Designing a helical minibinder against polyhydroxyalkanoic acid synthase

The target, a sequence from an alphaproteobacterial polyhydroxyalkanoic acid synthase: MAETIKVDIPHKLGRPGARQRIDEGFAKLRQDMLGGMVKFEDTWTGDHLDFRARVMGQTVTGRLDILEEHVHVEVDLPMFLASIAEKLKGRLRKEGQVLLEKK

The starting binder, 75 residues long: SEEARRRYERRLARALEIVDELLEDFVREGKAKYGEEYGEEIERLASIMRAILKFVVRPLSLLPYPLSPEADENN

The site is a largely hydrophobic surface formed by the target's strands and flanking helices. The binder's first helix lies along the target helix bearing Ile84, Lys87, Leu88 and Arg91. Its second helix runs from target Phe80 and Leu81, across strand residues such as Val60 and Phe40, to Leu29 and Ile22 on another helix. Every structure here is computed, and every verdict on binding comes from a prediction of the interface, not from measurement. Each step makes substitutions in the incumbent, the best design so far, and is judged against it.

1. The complex formed by the target and the binder bearing Arg11→Met and Ile18→Met is likely looser than with the starting design. In that design, binder Arg11 rests against target Gln97, and Ile18 against target Leu88 and Arg91. The variant cannot be placed with confidence, so its contacts are unknown. Trading a charged residue and a stiff, branched one for flexible methionines may unsettle the first helix, but their effects cannot be separated. The starting design remains the incumbent.

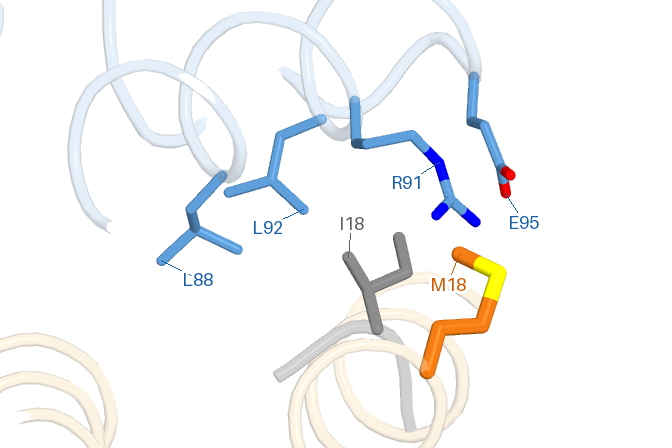
Ile18→Met, overlaid on the earlier pose beside target Leu88, Arg91, Leu92 and Glu95, with the old side chain gray, the new one orange and target residues blue. These views use one predicted model apiece and draw its polar contacts as dashes; the discussion ignores those that don't recur across predictions.

2. Ile52→Val, when placed in the incumbent, shifts predicted binding unfavorably. Binder Ile52, on the second helix, sits among target Val55, Gln58, Val60 and Leu81, and the valine variant has no reliable pose. Valine keeps the branching but is one carbon shorter, so I infer that this pocket needs the full reach of isoleucine. Ile52 stays.

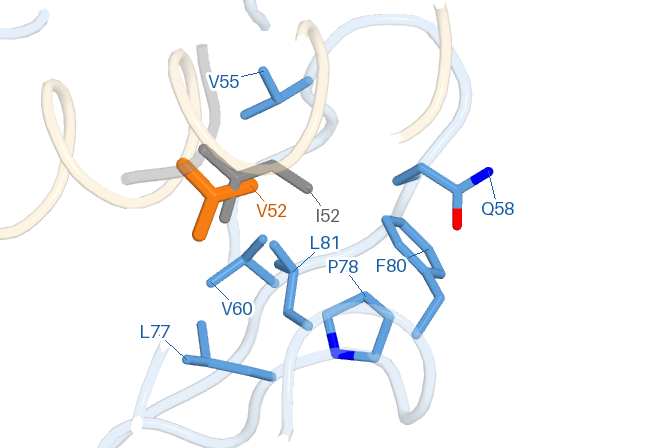
Ile52→Val, overlaid on the earlier pose near target Val55, Gln58, Val60 and Leu81.

3. Probably, Pro59→Leu leaves the binder holding the target much more tightly. Proline, within the second helix, touches only target Leu29, whereas leucine keeps that contact and reaches target Phe26 and Phe51. It plausibly fills an aromatic recess while restoring the backbone amide hydrogen that proline denies a helix. Elsewhere, binder Leu22 and Leu23 take over from binder Phe26 against target Ile84, and binder Leu62 meets target Lys28. This variant becomes the incumbent.

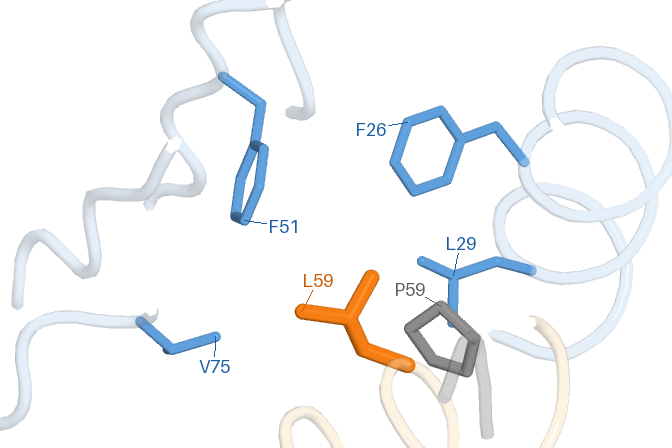
Pro59→Leu with target Phe26, Leu29, Phe51 and Val75.

4. With Leu60→Tyr and Asp72→Glu, the complex is likely looser than with the incumbent. Binder Leu60 lies against target Leu99, while tyrosine contacts target Ile5, Val7, Val73 and Leu100 instead. In the binder's tail, Asp72 forms a salt bridge with target Arg21, but the longer glutamate finds no lasting partner. Binder Leu23 also leaves target Ile84. The cost could lie in the lost bridge or in fitting a bulky, polar-tipped ring among aliphatic side chains; either way, touching more residues is not enough. Neither substitution is kept.

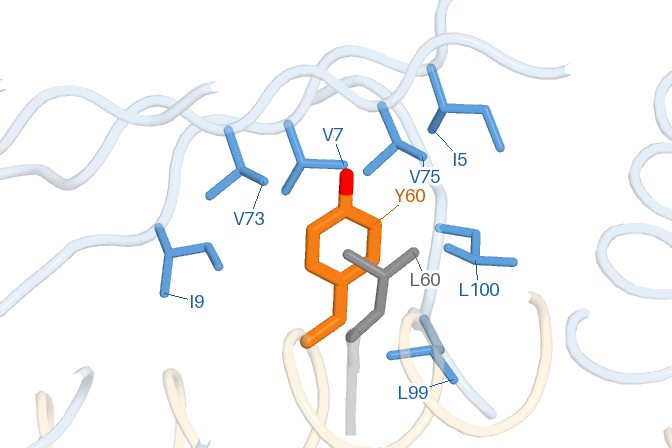
Leu60→Tyr among target Ile5, Val7, Val73, Leu99 and Leu100.

5. Leu60→Met and Leu62→Glu together shift predicted binding sharply for the worse. In the incumbent, binder Leu60 contacts target Leu99, and Leu62 lies on target Lys28 and Leu29. No trustworthy pose emerges for the variant. One substitution makes a hydrophobic contact more flexible and the other puts a charge in place of one, and this step cannot say which matters. Both are dropped.

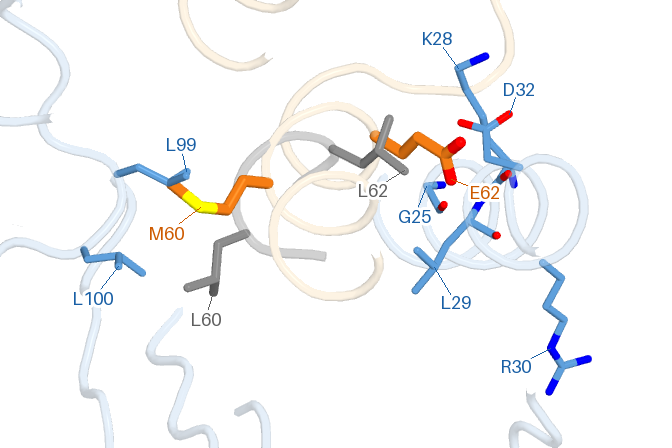
Leu60→Met and Leu62→Glu, overlaid on the earlier pose near target Lys28, Leu29, Leu99 and Leu100.

6. Probably, Arg58→Ile leaves the binder holding the target about as tightly as before. Binder Arg58, which bridges to target Asp32 in the starting design, only grazes Leu29, Asp32 and Met33 in the incumbent. Isoleucine brushes Leu29 and Met33 just as lightly. The position seems peripheral enough to accept either chemistry, and the incumbent keeps its arginine.

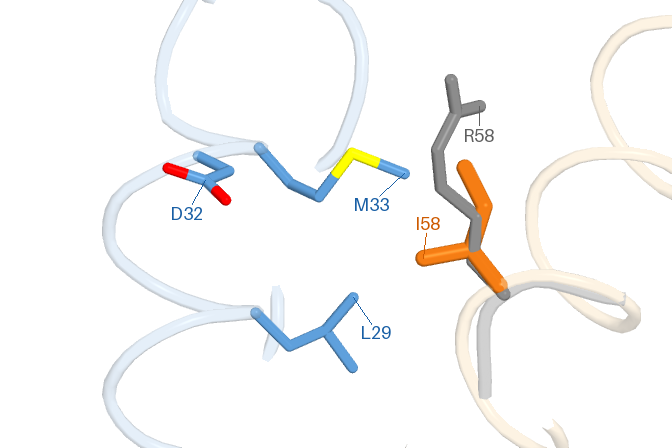
Arg58→Ile beside target Leu29, Asp32 and Met33.

7. The complex with the binder bearing Leu22→Ala and Leu45→Phe is likely far looser than with the incumbent. Binder Leu22 nestles against target Ile84, Lys87 and Leu88, while alanine touches only Arg91. Phe45, on the second helix, meets target Phe80 as leucine does. Contacts along the first helix rearrange: binder Ile18 leaves target Leu88 for Leu92 and Glu95, and Asp25 replaces Glu21 as the binder's salt-bridge partner for Arg91. This suggests that the helix settles differently without the leucine, though the phenylalanine may contribute. The incumbent stands.

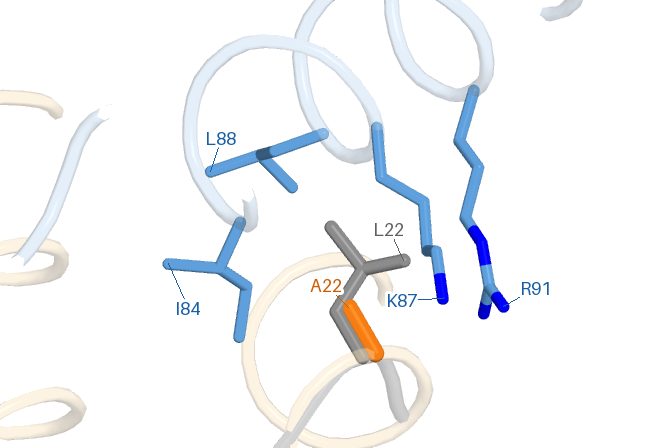
Leu22→Ala with target Ile84, Lys87, Leu88 and Arg91.

8. Leu22→Tyr, placed in the incumbent, moves predicted binding strongly in the unfavorable direction. The model can no longer seat the binder with confidence, so nothing can be said about what replaces the leucine's contacts with target Ile84, Lys87 and Leu88. My inference is that the space between these helices suits an aliphatic side chain and cannot take a long aromatic one. The tyrosine is discarded.

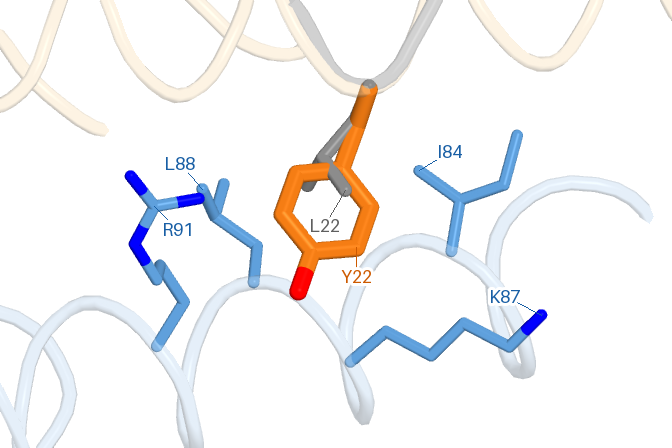
Leu22→Tyr with target Ile84, Lys87, Leu88 and Arg91.

9. Probably, Phe26→Tyr and Leu62→Glu leave the binder's grip about the same. Binder Phe26 has no persistent target contact in the incumbent, and tyrosine merely skims target Ile84. Glu62 gives up the leucine's packing on target Lys28 and Leu29, but lies over Gly25 and forms a salt bridge with Lys28, perhaps an even trade. Since glutamate is tolerated here, suspicion for step 5 falls on Met60 or on that particular pairing. Neither substitution is carried forward.

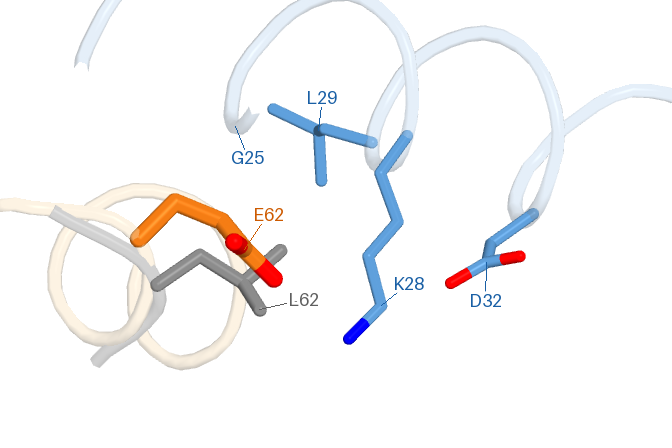
Leu62→Glu near target Gly25, Lys28, Leu29 and Asp32.

10. With Leu53→Arg and Leu59→His, the complex is likely much looser than with the incumbent. Binder Leu53 lies against target Ile84 and Ala85, and Leu59 against target Phe26, Leu29 and Phe51. The variant's placement is too uncertain to read. Both substitutions put polar groups into nonpolar surroundings, where shedding water is costly, so either could be responsible. Both leucines stay.

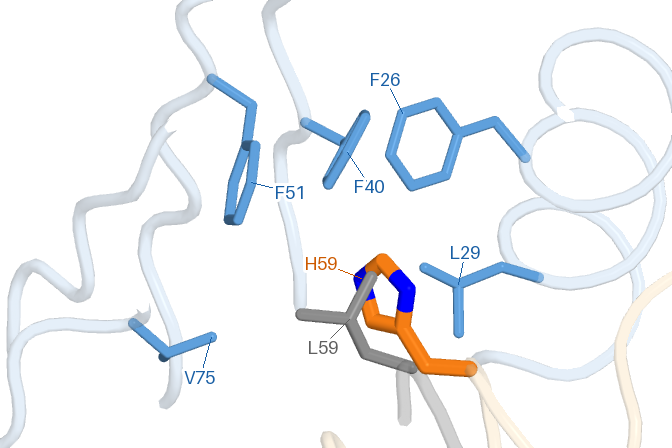
Leu59→His, overlaid on the earlier pose among target Phe26, Leu29, Phe40 and Phe51.

11. Glu21→Phe and Val57→Thr, introduced together, shift predicted binding very unfavorably. Binder Glu21 forms a salt bridge with target Arg91, which phenylalanine only grazes. Binder Val57 packs against target Leu99, while threonine, similar in shape but carrying a hydroxyl, makes only glancing contact with Leu88 and Leu99. Binder Phe26 also replaces Leu22 on target Ile84. Losing a charge pair and weakening a nonpolar contact could each contribute, and the pair is rejected.

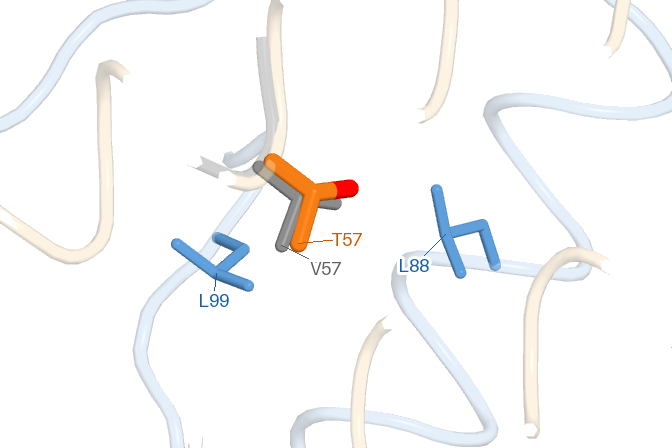
Val57→Thr beside target Leu88 and Leu99.

12. Probably, Leu22→Ala on its own leaves the binder holding the target less tightly. Alanine again exchanges the leucine's contacts with target Ile84, Lys87 and Leu88 for Arg91 alone, and the bridge from binder Glu21 to Arg91 breaks. Binder Leu53 gains target Leu88, evidently without making up the loss. A methyl group appears too small for this position. The penalty is milder than in step 7, which implies that Phe45 adds a cost of its own there. The incumbent is unchanged.

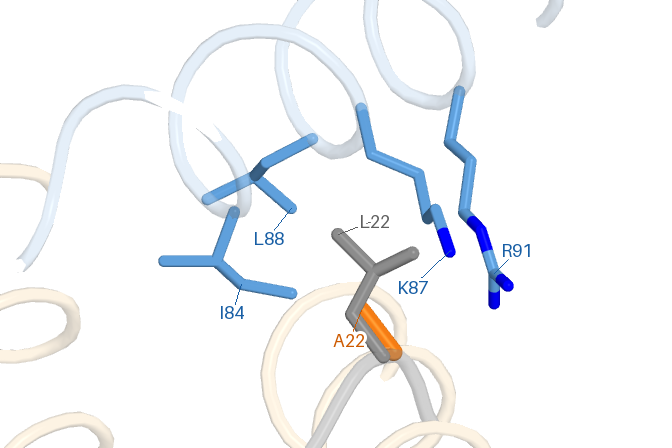
Leu22→Ala with target Ile84, Lys87, Leu88 and Arg91.

13. The complex with the binder bearing Leu45→Thr and Pro66→Ala is likely tighter than with the incumbent. Threonine does not sustain the leucine's contact with target Phe80. Ala66, at the far end of the second helix, keeps the proline's backbone hydrogen bond to target Arg21 but not its packing there. Binder Ser68 adds a backbone hydrogen bond to Arg21, while binder Phe55 loses target Leu29. Removing the proline may let this stretch of backbone settle better, but the contacts do not clearly explain the gain, and neither substitution can claim it alone. Both enter the incumbent.

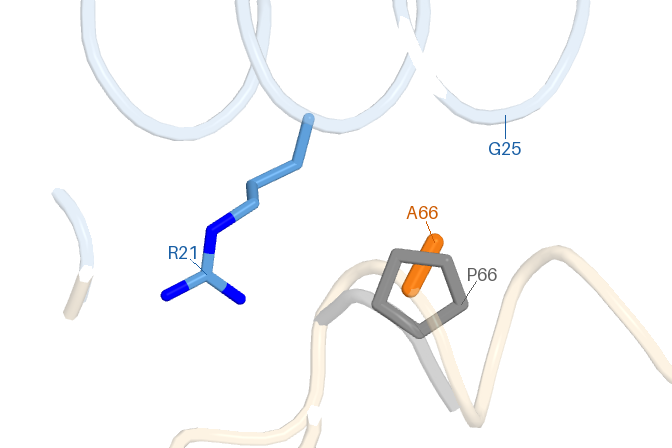
Pro66→Ala near target Arg21 and Gly25.

14. Glu21→Asp and Glu29→Tyr, when placed in the incumbent, leave predicted binding about where it was. Aspartate preserves the binder's salt bridge to target Arg91, suggesting that charge matters more than length at position 21. Binder Glu29 has only a slight contact with target Lys87, and tyrosine has no steady one, so little is given up. The incumbent retains both glutamates.

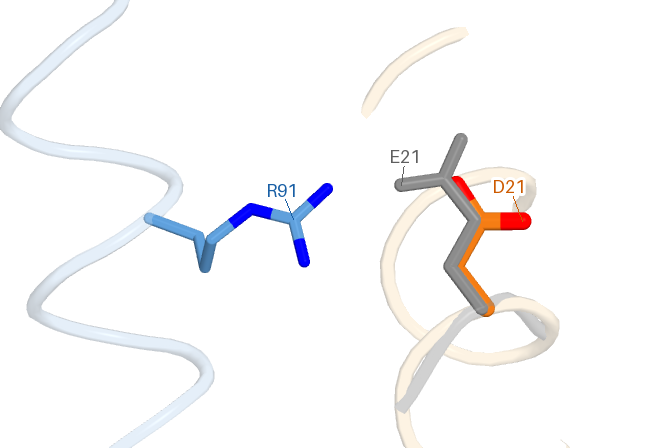
Glu21→Asp with target Arg91.

15. Probably, Leu22→Val and Pro64→Arg leave the binder holding the target more tightly. Valine keeps target Ile84 and exchanges Lys87 and Leu88 for Arg91. Binder Pro64 rests on target Ile9, which arginine only brushes. Binder Ile18 gains target Leu92 and Glu95, and binder Glu29 forms a salt bridge with Lys87. Against that, binder Leu53 loses target Ile84, Leu59 loses target Leu29, and Ser68 loses its bond to Arg21. Valine may be large enough to hold Ile84 where alanine is not, and the second helix may benefit from shedding another proline, but the credit cannot be divided. Both are adopted.

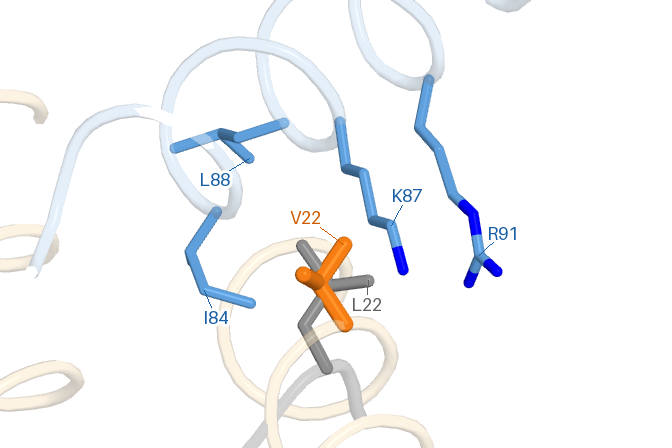
Leu22→Val with target Ile84, Lys87, Leu88 and Arg91.

16. With Ala15→Arg and Glu73→Phe, the complex is likely no different in strength from the incumbent's. Binder Ala15 just reaches target Leu92, Gln97 and Leu99, while arginine packs against them and hydrogen-bonds to Gln97. In the tail, Glu73 has no settled partner, whereas phenylalanine lies on target Glu24, Gly25 and Lys28. Other contacts reshuffle: binder Leu53 moves from target Leu81 to Ile84 and Ser68 regains Arg21, but binder Arg11 loses its backbone hydrogen bond to Gln97 and Ile48 leaves target Gln58. Gains and losses may simply cancel, and neither substitution is kept.

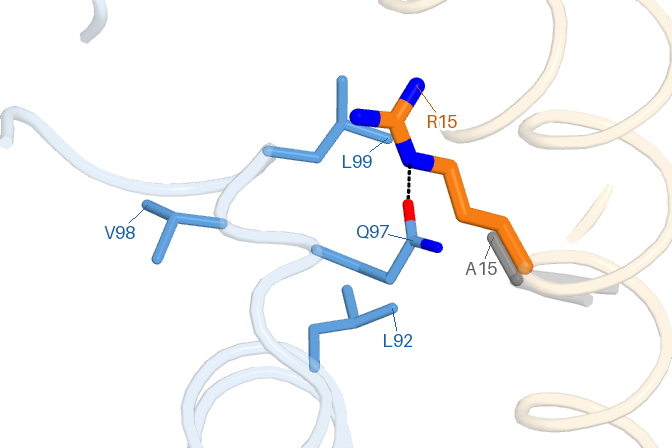
Ala15→Arg beside target Leu92, Gln97, Val98 and Leu99.

The best design is the one from step 15, carrying Leu22→Val, Leu45→Thr, Pro59→Leu, Pro64→Arg and Pro66→Ala. Its interface is modelled with confidence, and it is predicted to bind far better than the starting design.

Its sequence: SEEARRRYERRLARALEIVDEVLEDFVREGKAKYGEEYGEEIERTASIMRAILKFVVRLLSLLRYALSPEADENN

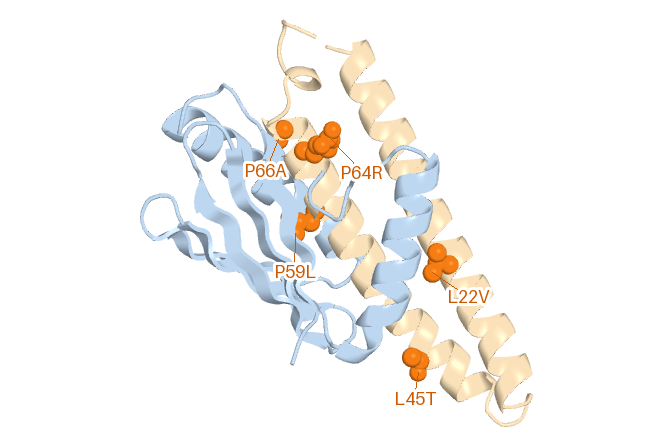
The final complex, with the target pale blue, the binder pale orange and the side chains that differ from the start as orange spheres.

For this target, the predictions favor a well-fitted hydrophobic face on the binder's second helix. The clearest preferences are leucine at 59, against target Phe26 and Phe51, and isoleucine over valine at 52, against target Val55, Val60 and Leu81. Binder Leu53, Val57 and Leu60 also seem best left alone, though they change only in pairs. Met49, Phe55, Leu63 and Leu67 complete this face in the final model but are never varied. Replacing the prolines at 64 and 66 accompanies gains, without being tested singly.

On the first helix, the predictions favor a medium aliphatic side chain, leucine or valine, at 22 against target Ile84, with Ile18 retained nearby. Acidic residues suit the rim: binder Glu29 pairs with target Lys87 and Asp72 with target Arg21, and either acid at 21 can reach target Arg91 in the earlier designs. Binder positions 58 and 62 appear tolerant. The choices to avoid are alanine or tyrosine at 22, valine at 52, proline at 59, probably phenylalanine at 45, and polar groups within the hydrophobic face.